Substitutions in a minibinder against a polymerase beta nucleotidyltransferase domain

The surface this binder covers is a largely helical stretch toward the C-terminal end of the target, a polymerase beta nucleotidyltransferase domain-containing protein. It mixes aromatic and aliphatic side chains with many charged ones, especially lysines. The binder has 64 residues and lays two helices against it.

Target sequence: MIEEVVEELKLYPWIIAVYLFGSQATGKAKPYSDYDICVITEPKITKAQRREILSFSSRKIDISIFWDLPIYIRFRVLSEGKPLFVRDEKKLHRIKARAFKEYWDFKPLLERHLKRVLSNV

Starting binder: NKLTEKQFIEGLTQAISEYSTSASYFAIVIKNADSKEDKEELKKEFREIRRAFLSQVKFLFDNA

Predicted structure:
């Protein structure tokens, strides 16, 4: 199932980590729920490398690239997800710290937007 | 436009959980920083996170 995909992803040296996230990671999955897999690559990858990673998606497995995700989703992956593979823990720690800082910078902006939407009702 | 009790509890619980997770990770990266300059920058960033957290908590209580 997802183990085979992770073993294939391990073969790419520019992949730093692979996370399971979403309902399967939080224990809220129902039988036959899809698997949400987030691939954390080096920050810059080619379009060919991107296509190669995304080609592992299937009917049951949804592949996302970390850098393509919105800030709040990156935070959820790292805080609530489960690491399936980690190549470089030092790089991963720096990525997490950066993602957490960006999330906290983003939250006040989201709060102001929600206030404006609610006030316009 | 006040928060319901449910919204307040959920919002506060989420903020505390997110802050705790962030603090744990910054403690790790600060401890393992490569230089004194990097360490000080990470501490500054964490103080900004703490300030943002406290602001969010104040917002929740002000609207409870």
């Amino acid at each position: 199932m997802i183990e085979e995909v992770v073993e294939e992803l391990k073969l790419y040296p520019w992949i730093i980590a692979v996370y399971l996230f979403g309902s399967q990671a939080t224990g809220k999955a129902k039988p036959y729920s899809d698997y949400d897999i987030c691939v954390i690559t080096e920050p810059k990858i080619t379009k060919a490398q991107r296509r190669e990673i995304l080609s592992f998606s299937s009917r049951k497995i949804d592949i996302s690239i970390f850098w393509d995700l919105p800030i709040y989703i990156r935070f959820r992956v790292l805080s609530e997800g489960k690491p399936l593979f980690v190549r470089d823990e030092k790089k991963l720690h720096r990525i997490k710290a950066r993602a957490f800082k960006e999330y906290w910078d983003f939250k006040p902006l989201l709060e102001r937007h929600l206030k404006r939407v609610l006030s316009n009702v | 436009n006040k928060l319901t009790e449910k919204q307040f509890i959920e919002g506060l619980t989420q903020a505390i959980s997110e802050y705790s997770t962030s603090a744990s990770y910054f403690a790790i990266v600060i401890k393992n920083a490569d230089s004194k300059e990097d360490k000080e920058e990470l501490k500054k960033e964490f103080r900004e996170i703490r300030r943002a957290f406290l602001s969010q908590v104040k917002f929740l209580f002000d609207n409870a």

All structures and changes in binding described here are predicted, and none is measured. Each variant is made from and compared with the template, the best design so far. Substitutions are always in the binder.

By your best estimate, does Glu18 to Gln with Tyr25 to Phe strengthen, weaken or preserve binding?

Result: It weakens it greatly, by this estimate. In the first helix, Glu18 forms salt bridges with the target's Arg76 and Lys107 and hydrogen-bonds to its Tyr103, while Tyr25 hydrogen-bonds to its His93. The variant removes a charge and a hydroxyl, but it has no reliable pose, and neither loss can be singled out.

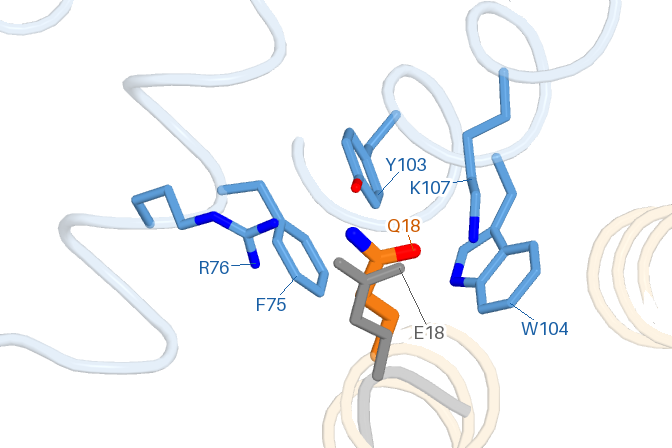
Glu18 to Gln, overlaid on the earlier pose near Arg76, Tyr103 and Lys107, with the old side chain gray, the new one orange and target residues blue. Here and below, any dashes link polar atoms that lie close in one sampled model; only those that persist from model to model count as bonds in the text.

Would Ala52 to His leave the binder binding any differently from the template?

Result: No, essentially no differently in the prediction. Ala52, in the second helix, only grazes the target's Trp104. Histidine packs against that ring and hydrogen-bonds to the target's Asp105, yet these contacts bring no clear gain, and the template stays.

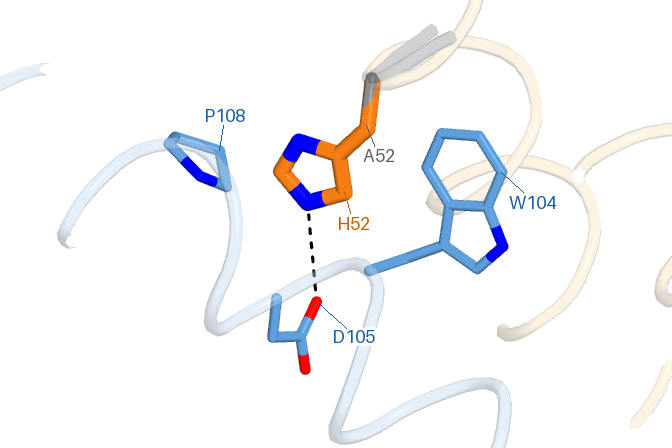
Ala52 to His beside the target's Trp104, Asp105 and Pro108.

Should the Gln56 to Trp variant be considered a downgrade?

Result: No, a predicted upgrade. Gln56, in the second helix, hydrogen-bonds to the target's Lys107. Tryptophan instead lies against Lys107, Leu110, Glu111 and Leu114, and the binder's Phe59 and Asn63 gain contacts with the target's Leu114 and Leu118. A broad ring probably suits these leucines and the carbon stems of their charged neighbors. This variant becomes the template.

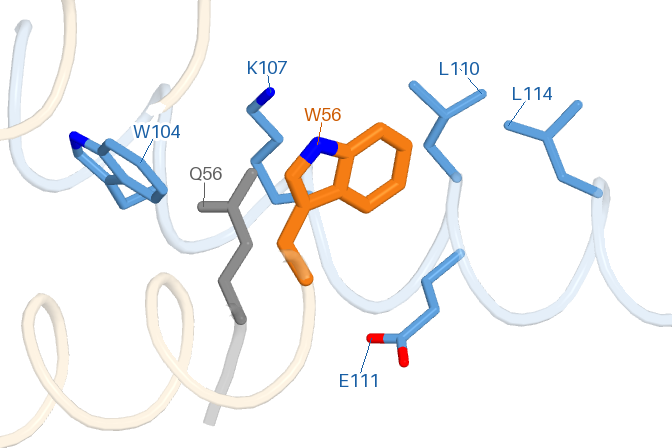
Gln56 to Trp among the target's Lys107, Leu110, Glu111 and Leu114.

Does Glu45 to Gly weaken binding?

Result: Yes, it is predicted to. Glu45, in the second helix, rests against the target's Lys101, which glycine hardly reaches. The likely costs are lost packing, less negative charge beside a basic surface and a more flexible helix.

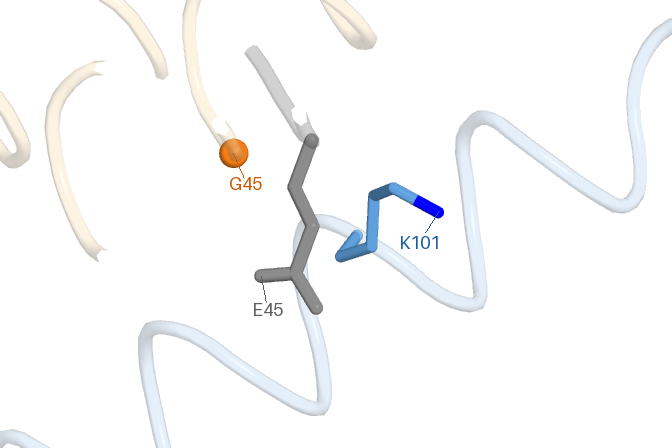
Glu45 to Gly next to the target's Lys101.

Which better describes the Ala52 to Glu variant, a stronger binder than the template or a weaker one?

Result: Neither; it is modelled to bind equivalently. Glutamate trades alanine's light touch on Trp104 for packing on the target's Pro108. Elsewhere, the binder's Glu45 gains a salt bridge to Arg98 while its Ser55 loses a hydrogen bond to Glu111, changes that may cancel.

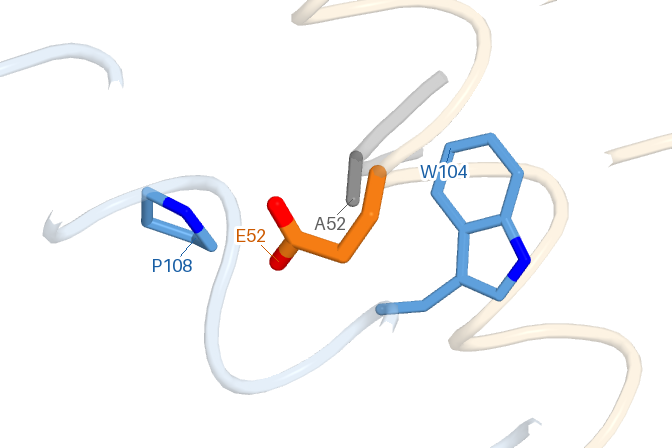
Ala52 to Glu with the target's Trp104 and Pro108.

What is your estimate for Phe26 to Met: is binding strengthened, weakened or preserved?

Result: Weakened, by this estimate. Both side chains pack from the first helix onto the target's Ala97, but with methionine the binder's Thr21 loses contact with Phe100. The rigid ring may seat this helix better than a flexible chain does.

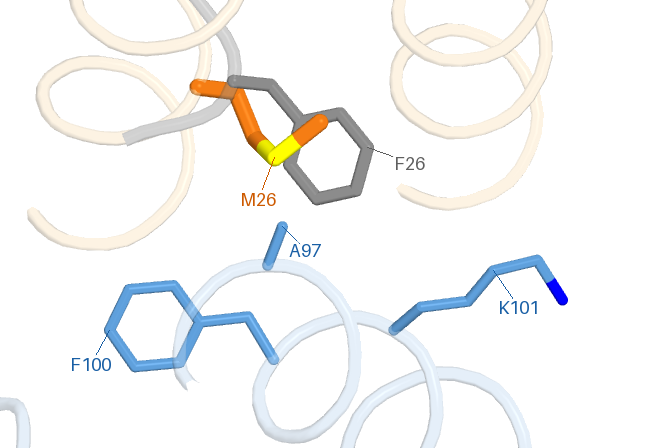
Phe26 to Met near the target's Ala97, Phe100 and Lys101.

Would Asn1 to Trp make any difference to binding?

Result: Yes, predicted binding is weaker. Asn1, at the binder's nonhelical tip, just brushes the target's Leu118. Tryptophan reaches the target's Val121, but the binder's Trp56 loses Leu114, and its Phe59 and Asn63 lose Leu118. The bulky ring seems to disturb more useful packing nearby.

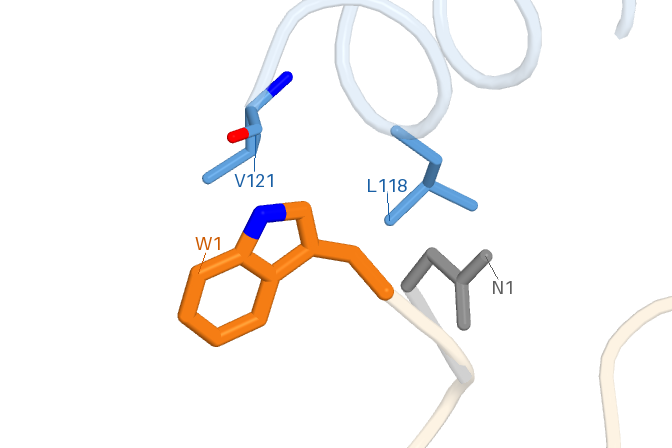
Asn1 to Trp by the target's Leu118 and Val121.

Is the Ala52 to Trp variant a downgrade from the template?

Result: Yes, a large predicted downgrade. Tryptophan packs on the target's Pro108 in place of alanine's slight contact with Trp104, while the binder's Asp34 gains contact with Lys90 and its Glu45 pairs with Arg98. These contacts do not explain the drop, though the ring may simply be too large here.

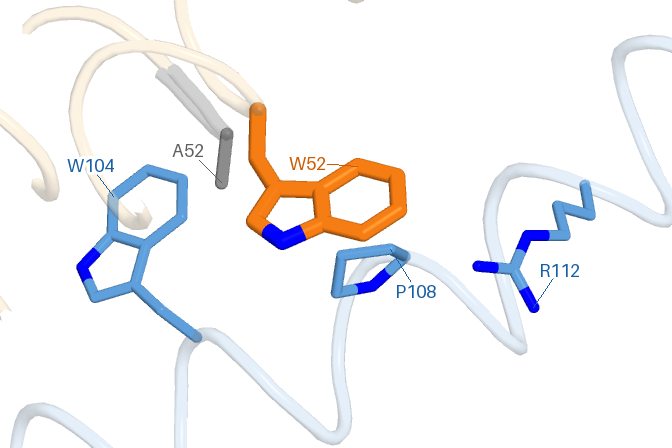
Ala52 to Trp with the target's Trp104, Pro108 and Arg112.

Does Tyr19 to Val weaken binding?

Result: Yes, in the model it does. Both residues pack from the first helix against the target's Trp104, so the partner is unchanged. Valine presumably covers less of the indole than an aromatic ring can.

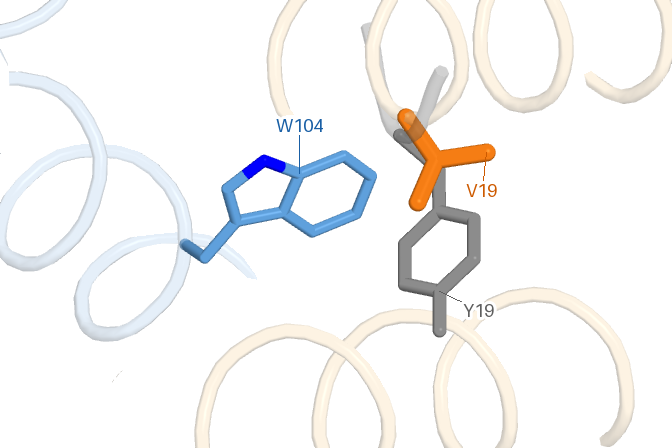
Tyr19 to Val against the target's Trp104.

Is the Val29 to Glu variant better described as a stronger binder or a weaker one?

Result: Neither; its computed binding is equivalent. Val29, late in the first helix, packs on the target's His93 and Ala97, whereas glutamate only skims Lys90. The binder also adopts a different pose, so this is doubtful evidence that the original arrangement tolerates a charge here. The template stays.

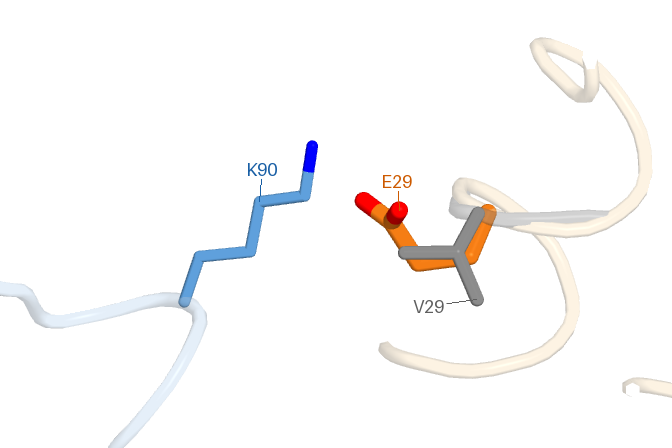
Val29 to Glu near the target's Lys90, with the earlier binder overlaid on the new pose.

Would you estimate that Phe53 to Trp strengthens, weakens or preserves binding?

Result: It weakens it, by this estimate. Either ring packs from the second helix on the target's Trp104, and the variant adds the salt bridge from the binder's Glu45 to Arg98. The contacts leave the decline unexplained; phenylalanine may just fit the space better.

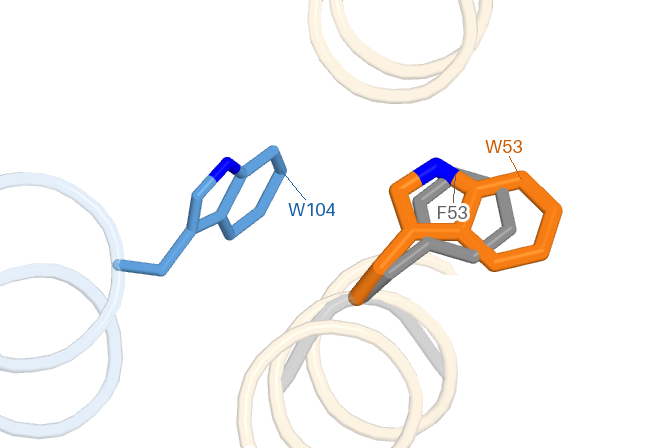
Phe53 to Trp against the target's Trp104.

Would Asp34 to Ser with Glu48 to Phe change how the binder binds?

Result: Yes, it is expected to bind far more weakly. Asp34, in the loop between the helices, forms a salt bridge with the target's Lys90, and Glu48, in the second helix, forms one with Lys101. Removing both acids plausibly spoils the match to these lysines, but no dependable pose emerges and their separate roles are unknown.

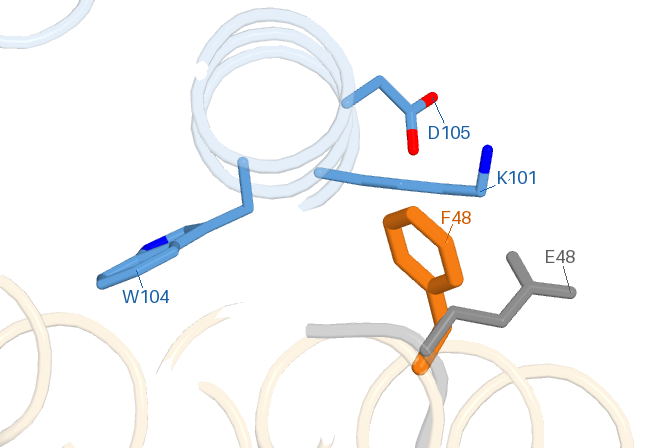
Glu48 to Phe near the target's Lys101, Trp104 and Asp105.

Should Ala52 to His, this time with Trp56 in place, be considered a downgrade?

Result: No, a predicted upgrade. Where alanine scarcely meets the target's Trp104, histidine packs on Trp104, Asp105 and Pro108 and hydrogen-bonds to Asp105. The same substitution was neutral earlier, so Trp56, one turn away, may help position it. Unlike glutamate or tryptophan here, it packs on both Trp104 and Pro108. This variant becomes the template.

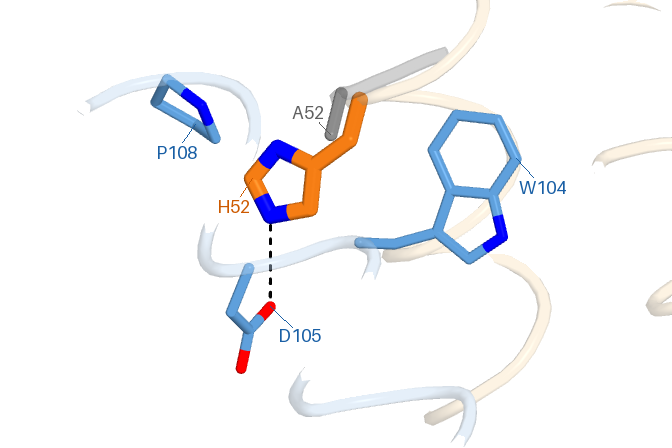
Ala52 to His among the target's Trp104, Asp105 and Pro108.

Does Gln14 to Ile with Tyr19 to Ala weaken binding?

Result: Yes, severely in the prediction. In the first helix, Gln14 lightly touches the target's Arg76 and Tyr103, and Tyr19 packs on Trp104. The variant's pose is too uncertain to read. Losing the ring would fit the decline seen with valine at 19, but Ile14 may contribute too.

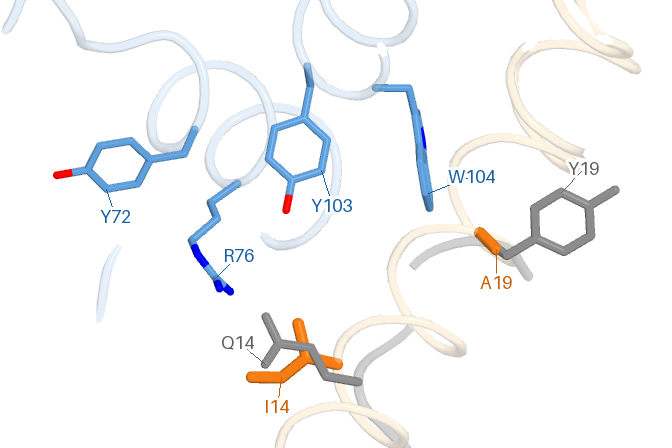
Tyr19 to Ala and Gln14 to Ile with the target's Tyr72, Arg76, Tyr103 and Trp104.

Which better describes the variant combining Ala15 to Val with Tyr25 to Ile, a stronger binder or a weaker one?

Result: A much stronger binder, as predicted. Valine turns alanine's marginal contact with the target's Trp104 into packing. Isoleucine gives up tyrosine's hydrogen bond to the His93 backbone, keeps the target's Lys96 and Phe100, and adds Ala97. Closer nonpolar packing along the first helix is the likely reason, though the credit cannot be divided. Both substitutions enter the template.

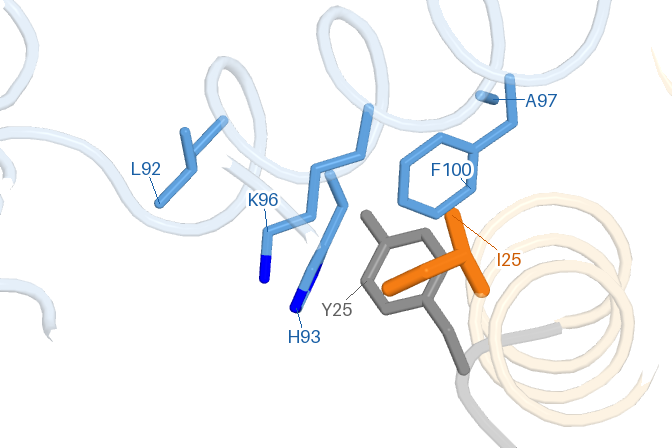
Tyr25 to Ile near the target's His93, Lys96, Ala97 and Phe100.

By your estimate, does Asn1 to Met strengthen, weaken or preserve binding?

Result: It preserves it, by this estimate. Asn1 now packs on the target's Leu118. Methionine keeps that contact, reaches Val121 and adds a hydrogen bond between its backbone and that of Leu118. Contacts at this probably mobile tip seem to add little, so Asn1 stays.

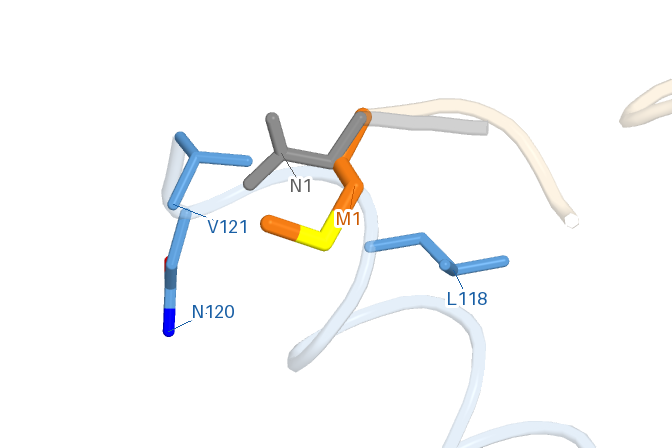
Asn1 to Met by the target's Leu118, Asn120 and Val121.

The best design overall carries Ala15 to Val, Tyr25 to Ile, Ala52 to His and Gln56 to Trp. It is predicted to bind far more strongly than the starting binder, with a confidently modelled interface.

Final binder: NKLTEKQFIEGLTQVISEYSTSASIFAIVIKNADSKEDKEELKKEFREIRRHFLSWVKFLFDNA

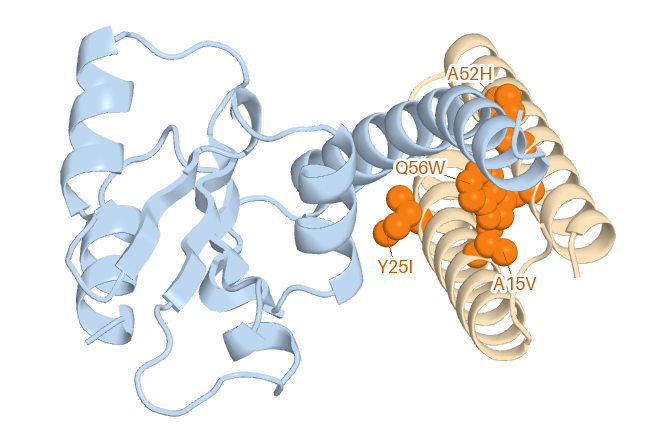
The final complex, with the target pale blue, the binder pale orange and side chains changed from the start as orange spheres.

The predictions favor a binder that surrounds the target's Trp104, using Val15, Tyr19, Ile49, His52 and Phe53 for packing and Ser22 for a hydrogen bond. His52 helps when Trp56 is present, although its hydrogen bond to Asp105 is absent from the final model. On one side, the target's Ala97 and Phe100 suit the nonpolar pair of Ile25 and Phe26, with Ile25 tested only alongside Val15. On the other, its leucines at 110, 114 and 118 suit the broad rings of Trp56 and Phe59.

The predictions also favor keeping the binder's acids at 18, 34, 45 and 48, which face the target's Lys107, Lys90, Arg98 and Lys101 respectively, though only Glu45 was changed alone. They argue against shrinking Tyr19, putting methionine at 26 or glycine at 45, and adding bulk indiscriminately: tryptophan helps at 56 but is best avoided at 1, 52 and 53.